The target is a glycosyltransferase 2-like domain-containing protein from Candidatus Altarchaeales.

Target sequence: MDKKISIIIPAYNEEKYIETTLSKLKEIKNREYENLEILVVENGSTDMTYEISKRYADADKNFKAFHLGKASAAIATNFGAKQATGEILMDTYTF

Starting antibody Fv, numbered sequentially along each chain: VH: EVQLQQSGPDLVKPGASVKISCKTSGYDFKFTSMHWVKQSHGKSLEWIGGILTILDRTSYNQKFKDKATMTVDKSSSTGYMELRSLTSEDSAVYYCTRSDLNKYGSVAFHYWGQGTLVTVSS VL: DIQMTQTTSSLSASLGDRVTITCSASQGIYSYLNWYQQKPDGTVKLLIYYASTLQSGVPSRFSGSGSGTDYSLTISNLEPEDIATYYCQQTSSMPFTFGGGTKLEIK

Modelled complex:
């Protein structure tokens, strides 16, 4: 039985890196662990961070993208944890 | 049942390196983060750093970035921490931990290994 | 770095007592505060996370409270197995930091 896992990605001005992260997680979901929920919580970016994340969310139901106003990474992580439906949560903020 | 089993105690000479292992079981290793903590004799705990296995990303306490190197081997479900250029100040018990994010979006170290004593001879 | 202070390094109490251990932060940490128990054999266990939430499997005699910079751990009915050192930890910002510990002894 596969437990549902939620990965929360607080994101601020990450346009150069976010697609690498999301494409890797999509590959893992497709090849290794389908019961995976990915939540991008964008918190006030001025670049393409949200638009890139929304493209993934629009294309795959395992991905969700949220757009906050200017906020801290901690606030974004808390928001993502509240939206998450997984039994096990993890975040990328610490890394 | 989640378990973290660390390698046994090490007695090492100054200037040498040591590599501590942390073998995990009872969960899918790729979907977690592993953190390392130092406890010097009679002193508090210090966070060394952590590694997010799924993305192979590390975060180090600046104090330890030139001392410690953390790695993982997904095929054996084992994390490692190497300490280099050892001095007597590195003599301590070292713990590995597993961390999950709680429902409030905060980090806590839920499971701890038994600790590994490293003694650097004078 | 956020400094965590446990001003009482050692504490003696009688079985059945209500014991409170305090912890203060050098700046607000928004309840991102954990409590750990370290037994004499070195075993470490999470007791409380997010300032006041009891970890699964931890006896209900343990409770946490506080906000801002000031936090506390309370043991409402001291048992023999509570002989340990108690550490607070903030995870509001990196590096994560621990208090100096409070060693609890039964007299």
């Amino acid at each position: 039985m596969d437990k549902k896992i939620s990965i929360i990605i607080p994101a601020y001005n990450e346009e150069k890196y976010i697609e690498t992260t999301l494409s890797k997680l999509k590959e893992i979901k497709n090849r290794e662990y389908e019961n995976l929920e990915i939540l991008v919580v964008e918190n006030g970016s001025t670049d393409m961070t949200y638009e890139i994340s929304k493209r993934y969310a629009d294309a795959d139901k395992n991905f969700k993208a949220f757009h906050l106003g200017k906020a801290s990474a901690a606030i974004a992580t808390n928001f993502g944890a509240k939206q998450a439906t997984g039994e096990i949560l993890m975040d990328t903020y610490t890394f | 049942e989640v378990q973290l089993q660390q390698s046994g105690p090490d007695l090492v000479k100054p200037g040498a390196s040591v590599k501590i292992s942390c073998k995990t079981s009872g969960y899918d290793f790729k979907f977690t983060s592993m953190h390392w903590v130092k406890q010097s004799h009679g002193k508090s705990l210090e966070w060394i750093g952590g590694i997010l296995t799924i993305l192979d990303r590390t975060s180090y306490n600046q104090k330890f970035k030139d001392k410690a190197t953390m790695t993982v081997d997904k095929s054996s479900s084992t994390g490692y921490m190497e300490l280099r250029s050892l001095t007597s100040e590195d003599s301590a018990v070292y713990y590995c931990t597993r961390s999950d994010l709680n429902k409030y979006g905060s980090v806590a170290f839920h499971y701890w290994g038994q600790g590994t004593l490293v003694t650097v001879s004078s | 770095d956020i400094q965590m202070t446990q001003t009482t390094s050692s504490l003696s109490a009688s079985l059945g007592d209500r014991v409170t251990i305090t912890c203060s932060a050098s700046q607000g940490i928004y309840s991102y505060l954990n409590w750990y128990q370290q037994k004499p054999d070195g075993t470490v266990k999470l007791l409380i996370y997010y300032a006041s939430t009891l970890q699964s499997g931890v006896p209900s005699r343990f409770s946490g409270s506080g906000s801002g910079t000031d936090y506390s751990l309370t043991i409402s009915n001291l048992e023999p197995e509570d002989i340990a050192t108690y550490y607070c930890q903030q995870t509001s910002s990196m590096p994560f930091t621990f208090g100096g510990g409070t060693k609890l002894e039964i007299k």

The structures and binding effects described here, however plausible, are computed predictions and have not been measured.

## Variant 1: VH 51

The starting design is our first reference. We mutate I to L at VH position 51, a CDR-H2 residue that only grazes target F95. With leucine in place, predicted binding is about the same, and the reference stays. Leucine also just grazes F95, so the two isomers probably offer the target much the same thing.

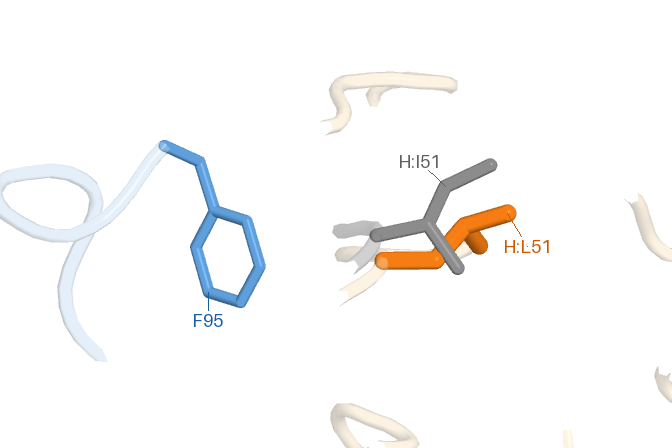
I to L at VH position 51 beside target F95, with the old side chain gray, the new one orange and the target blue. The close-ups each come from a single predicted structure, whose polar contacts are dashed; the text goes by what most predictions agree on, which may be fewer bonds.

## Variant 2: VH 50

We mutate G to R at VH position 50, also at the fringe of target F95. With arginine installed, the variant is expected to prove an equivalent binder, and it is not kept.

Arginine forms a salt bridge with target D91 and a hydrogen bond to the backbone of target Y93. However, VH S33 and L52 lose their packing against target F95, so gains and losses may cancel.

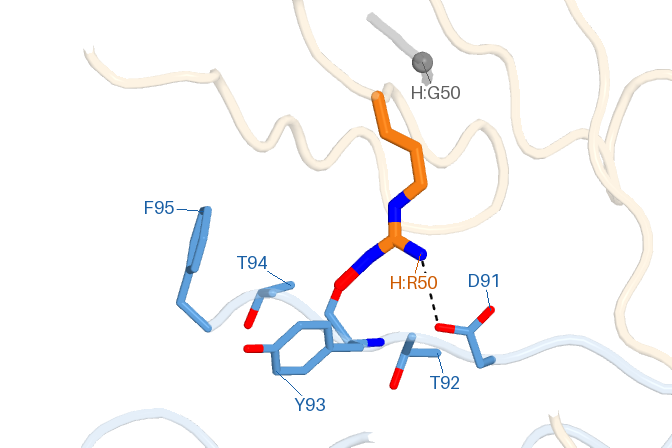
G to R at VH position 50, with target D91, Y93 and F95.

## Variant 3: VH 55

We mutate L to N at VH position 55, where leucine rests against the target helix at K24 and L25. Benchmarked against the reference, this variant ranks far lower for predicted binding.

Asparagine hydrogen-bonds to target T21, the pose shifts, and VH L101 loses contact with target T77 and D91. A small polar amide seems a poor substitute for hydrophobic packing on this helix.

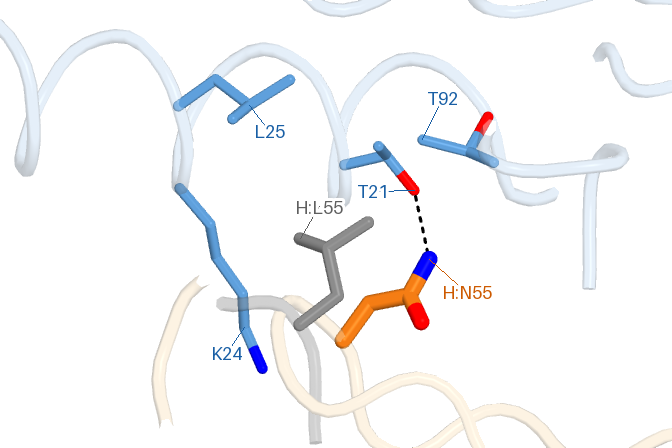
L to N at VH position 55, with target T21, K24 and L25.

## Variant 4: VH 102 and 107, VL 94

We combine N to S at VH position 102, V to R at VH position 107, and M to L at VL position 94. The asparagine brushes target A81 and L89, the valine brushes target D91 and T94, and the methionine lies against target T94. With all three in place, the antibody is predicted to bind better and becomes the reference.

VH S102 makes a backbone-to-backbone hydrogen bond with target L89. VH R107 forms a salt bridge with target D91, hydrogen-bonds to T77 and lies against Y93. VL L94 contacts target Y93 and T94, with a backbone hydrogen bond to Y93. Pairing a positive side chain with the aspartate may help, but no single mutation can take the credit.

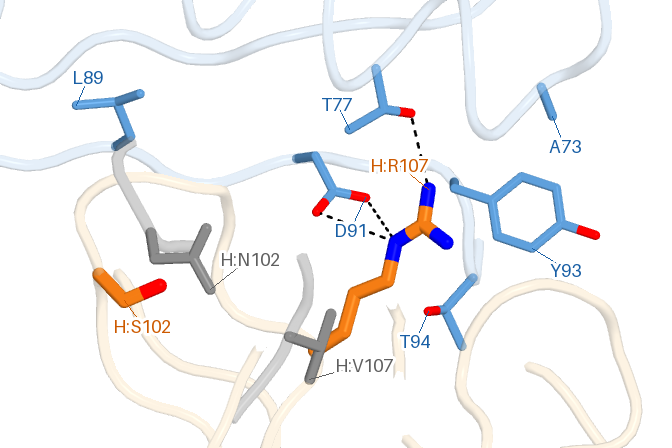
V to R at VH position 107 and N to S at VH position 102, with target T77, L89, D91 and Y93.

## Variant 5: VH 32

We mutate T to Y at VH position 32, a CDR-H1 residue with no lasting target contact. With tyrosine installed, the variant is expected to prove a superior binder, and it is the new reference.

The ring reaches target I88, and VH I54 gains contact with target M90. Covering these hydrophobic strand residues probably outweighs the losses, which include a salt bridge between VH D56 and target K24.

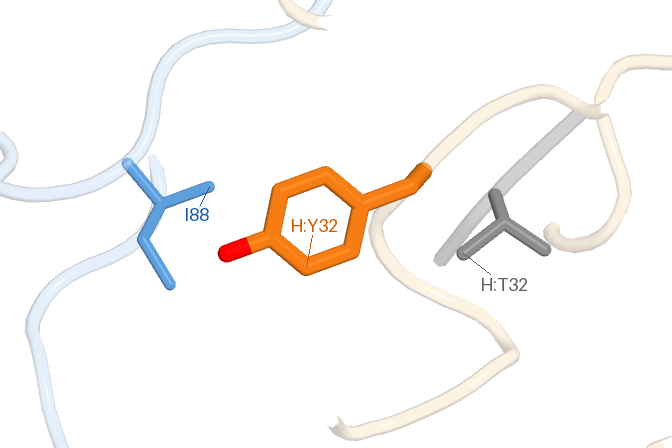
T to Y at VH position 32, with target I88.

## Variant 6: VH 105

We mutate G to L at VH position 105, where CDR-H3 skims target T77, N78 and A81. Against the reference, the variant ranks lower for predicted binding.

Leucine contacts target I8, T77, A81 and L89 through D91, but the backbone hydrogen bond from VH Y104 to target N78 disappears. More contacts need not help: the added bulk may unseat the loop.

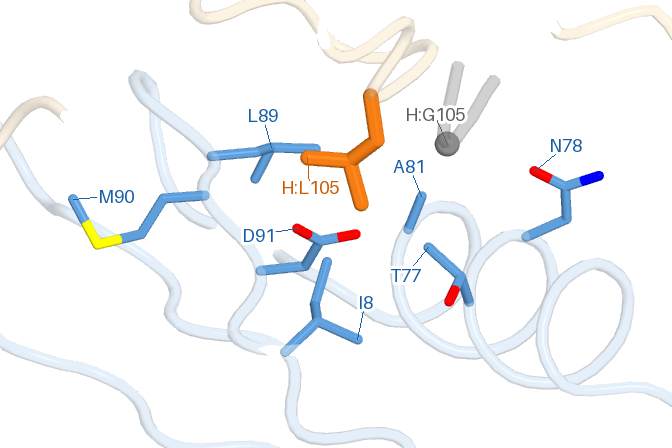
G to L at VH position 105, with target I8, T77, N78 and D91.

## Variant 7: VH 29

We mutate F to K at VH position 29, which has no stable contact with the target. With lysine in place, the antibody is predicted to bind worse.

Lysine makes no stable contact either, yet VH Y32 loses target I88, and VH L101 loses its packing against target L89 and D91. The phenylalanine probably supports CDR-H1 from within, a job ill suited to a charged residue.

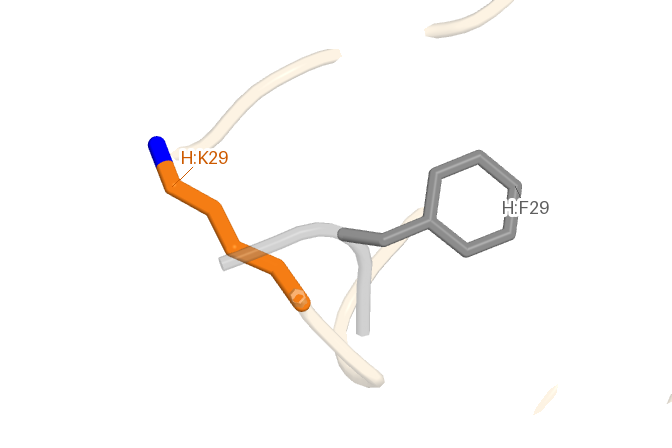
F to K at VH position 29, with no target residue near enough to draw.

## Variant 8: VH 33

We mutate S to R at VH position 33, where serine sits against target F95. With arginine installed, the variant is expected to be an inferior binder.

Arginine keeps that contact, adds a salt bridge with target D91 and hydrogen-bonds to the target backbone at D91 and Y93. Its length may disturb its neighbors, since VH Y32 loses target I88 and VH L101 loses target D91.

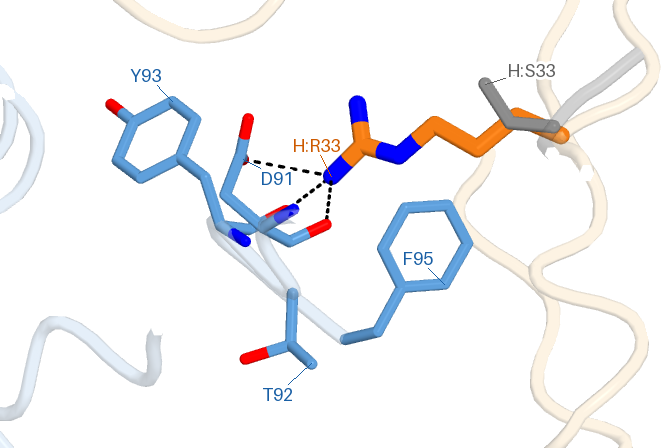
S to R at VH position 33, with target D91, Y93 and F95.

## Variant 9: VH 58

We mutate T to I at VH position 58, which scarcely reaches target F95. Compared with the reference, the variant ranks about equally for predicted binding and is set aside. Isoleucine finds no steady partner, suggesting that this side chain contributes little.

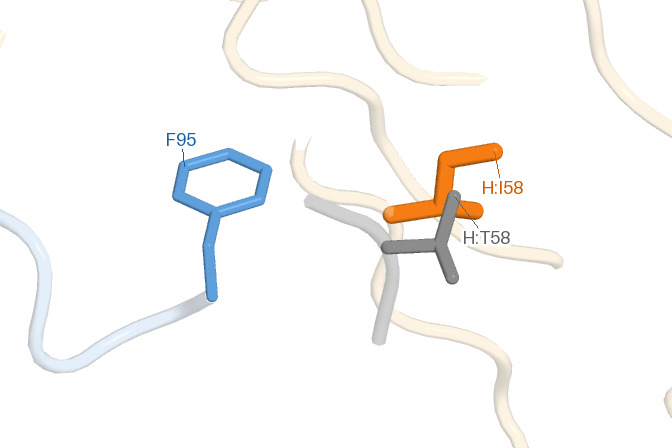
T to I at VH position 58, with target F95.

## Variant 10: VH 33

We mutate S to F at VH position 33, again replacing the serine that touches target F95. With phenylalanine in place, predicted binding is worse.

The ring settles on target M90 instead, while VH F31 loses target I5 and VH Y32 loses target I88. Arginine and phenylalanine differ in chemistry, so size is the likely shared problem.

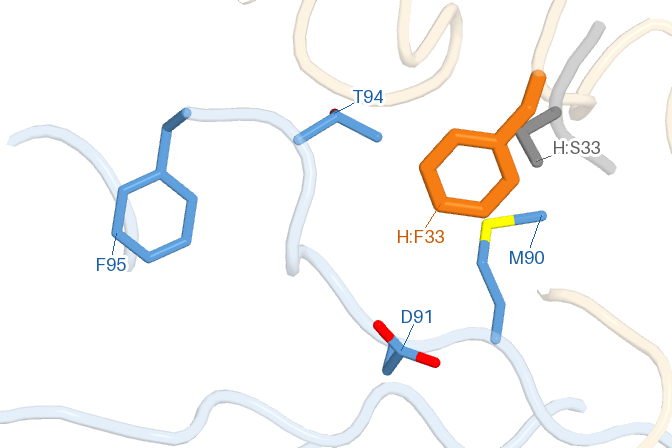
S to F at VH position 33, with target M90 and F95.

## Variant 11: VH 33

We mutate S to T at VH position 33, the same contact with target F95. With threonine installed, the variant is predicted to prove a superior binder and becomes the reference.

Threonine still touches F95, and the contacts alone do not explain the gain. Its extra methyl group may fill a small space without crowding its neighbors.

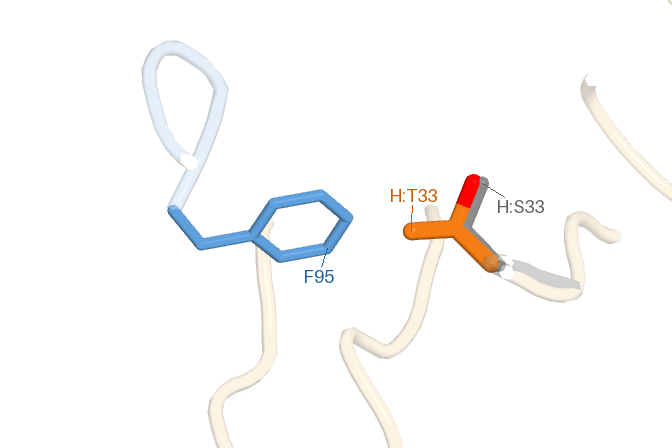
S to T at VH position 33, with target F95.

## Variant 12: VH 105

We repeat G to L at VH position 105, now alongside VH T33. The glycine still skims target T77, N78 and A81. Benchmarked against the reference, the variant ranks far lower for predicted binding.

Leucine makes the same contacts as before, while VH Y32 loses target I88 and VH I54 loses target M90. Bulk here appears to disturb even the other loops.

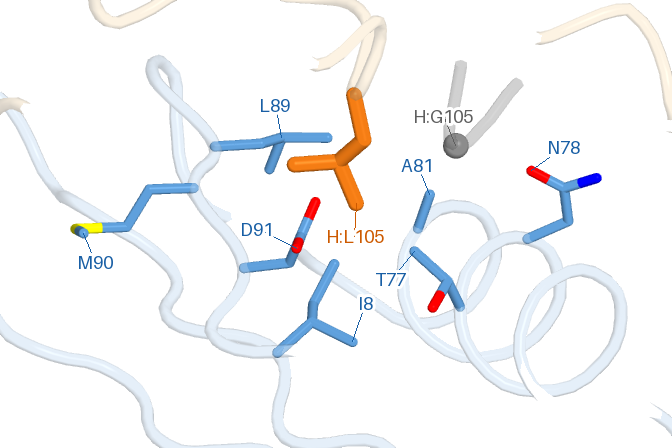
G to L at VH position 105, with target T77, A81, L89 and M90.

## Variant 13: VH 31, 52 and 57

In VH, we mutate F to W at position 31, L to V at position 52, and R to Y at position 57. The phenylalanine contacts target I5, Y33, L36 and M90, the leucine contacts target T92 and F95, and the arginine hydrogen-bonds to target T21. With these in place, the antibody is predicted to bind far worse.

Tryptophan retains only target I5 and Y33, valine moves to target M90, and tyrosine trades target T21 for F95. A poorer hydrophobic fit is plausible, though we cannot separate the three effects.

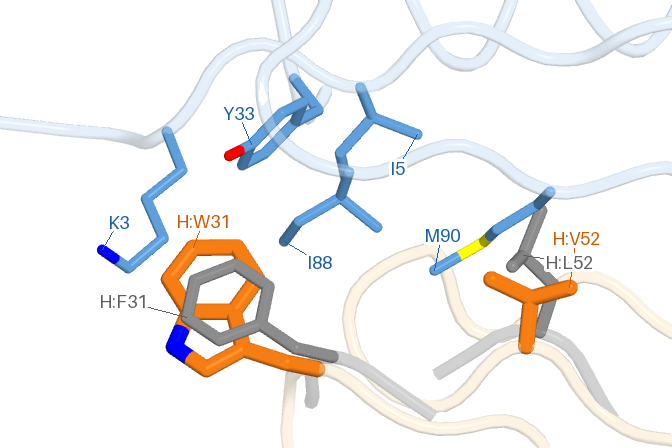
F to W at VH position 31 and L to V at VH position 52, with the old binder overlaid on the new pose near target I5, Y33 and M90.

## Variant 14: VH 105

We mutate G to Y at VH position 105, the glycine bordering target T77, N78 and A81. With tyrosine installed, the variant is expected to be a far inferior binder.

The ring lies along target N78, A81 and K82, and VH Y104 loses its backbone hydrogen bond to N78. As with leucine, the loop seems to need glycine's small size or backbone freedom.

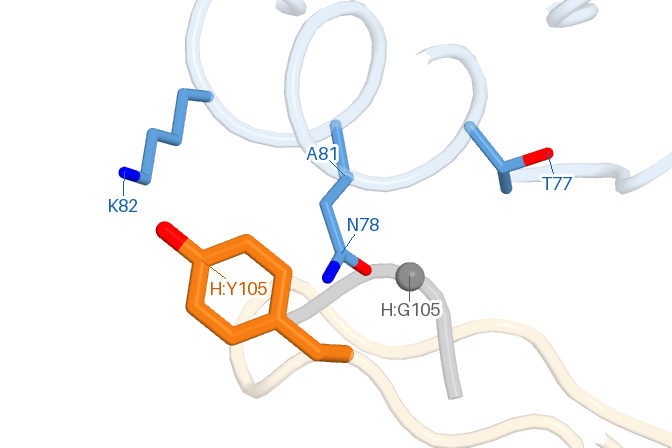
G to Y at VH position 105, with target N78, A81 and K82.

## Variant 15: VH 31, 104 and 105

In VH, we mutate F to M at position 31, Y to F at position 104, and G to N at position 105. Beforehand, the phenylalanine contacts target I5, Y33, L36 and M90, the tyrosine's backbone bonds to target N78, and the glycine skims the helix around N78. Against the reference, this variant ranks far lower for predicted binding.

Methionine loses target L36 and M90, the new phenylalanine touches target K82 without the N78 bond, and asparagine hydrogen-bonds to target D91. The result fits a need for glycine at VH 105, but does not isolate it.

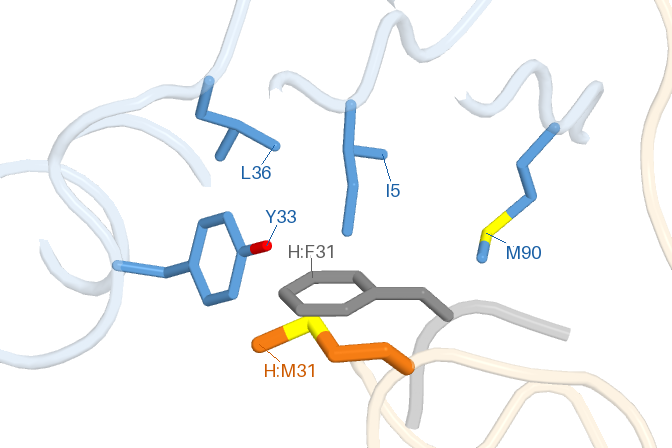
F to M at VH position 31, with target I5, Y33, L36 and M90.

## Variant 16: VL 32

We mutate Y to F at VL position 32, where tyrosine rests on target A74 and hydrogen-bonds to its backbone. With phenylalanine in place, predicted binding is about the same, and the reference stays.

The ring still rests on A74, now joined by VL Y30. The hydroxyl's hydrogen bond appears dispensable.

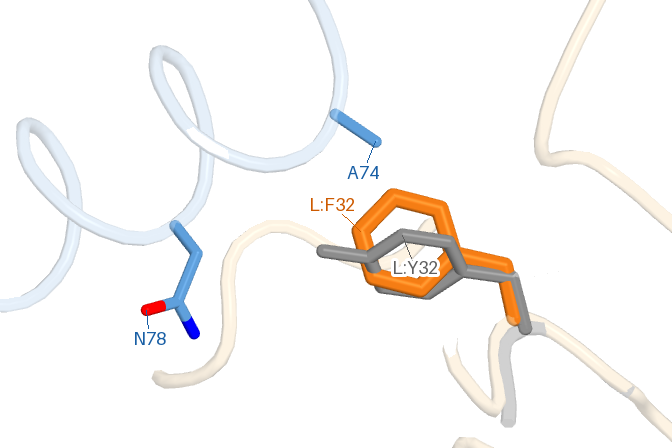
Y to F at VL position 32, with target A74 and N78.

## Variant 17: VH 51, VL 32 and 96

We mutate I to V at VH position 51, Y to V at VL position 32, and F to N at VL position 96. The old residues respectively graze target F95, hold target A74 and touch target T94. With all three installed, the variant is expected to prove an equivalent binder, and it is not kept.

VH V51 still grazes target F95, while neither new VL residue keeps a steady contact. These VL contacts therefore seem to matter little.

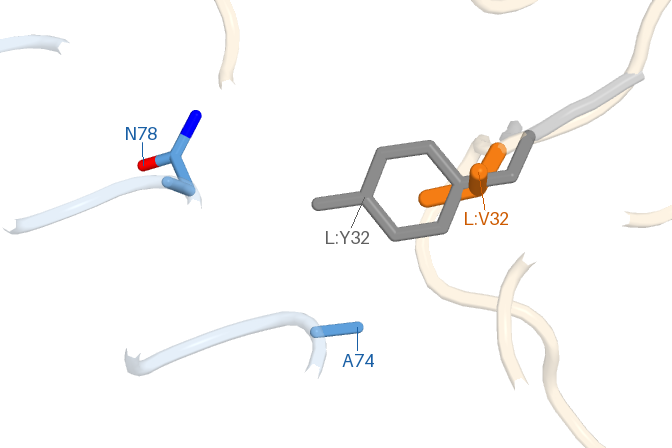
Y to V at VL position 32, with target A74 and N78.

## The design and its target

The best design is variant 11, predicted to bind far better than the start. In VH it carries T to Y at position 32, S to T at 33, N to S at 102 and V to R at 107. In VL it carries M to L at position 94.

Final sequence: VH: EVQLQQSGPDLVKPGASVKISCKTSGYDFKFYTMHWVKQSHGKSLEWIGGILTILDRTSYNQKFKDKATMTVDKSSSTGYMELRSLTSEDSAVYYCTRSDLSKYGSRAFHYWGQGTLVTVSS VL: DIQMTQTTSSLSASLGDRVTITCSASQGIYSYLNWYQQKPDGTVKLLIYYASTLQSGVPSRFSGSGSGTDYSLTISNLEPEDIATYYCQQTSSLPFTFGGGTKLEIK

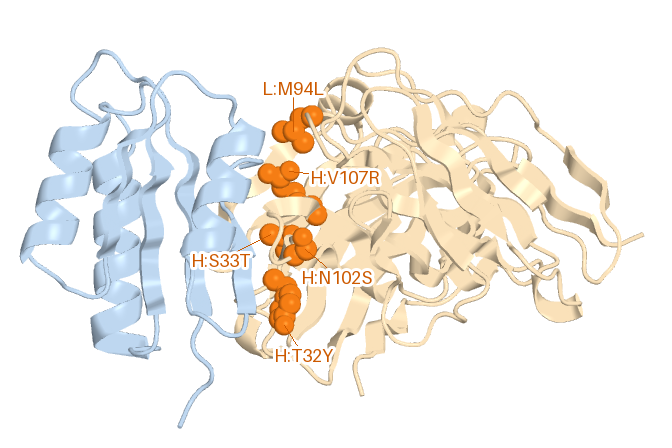
The final complex, with the target pale blue, the binder pale orange and the side chains that differ from the start as orange spheres.

The predictions favor an interface carried mainly by VH. Hydrophobic VH F31, I54 and L55 cover the target's K24 to Y33 region and nearby strands, aromatic VH Y32 reaches target I88, and VH L52 and a compact VH T33 meet target F95. In CDR-H3, VH L101 lies along target L89 to D91, and positive VH R107 pairs with D91, although its benefit is seen only together with VH S102 and VL L94.

The predictions also favor keeping glycine at VH 105 and phenylalanine at VH 29, while VH 51 and 58 and VL 32 and 96 tolerate the changes tried. They argue against trading VH L55 for a small polar residue, and against bulk at VH 33 or 105, even when it brings new contacts.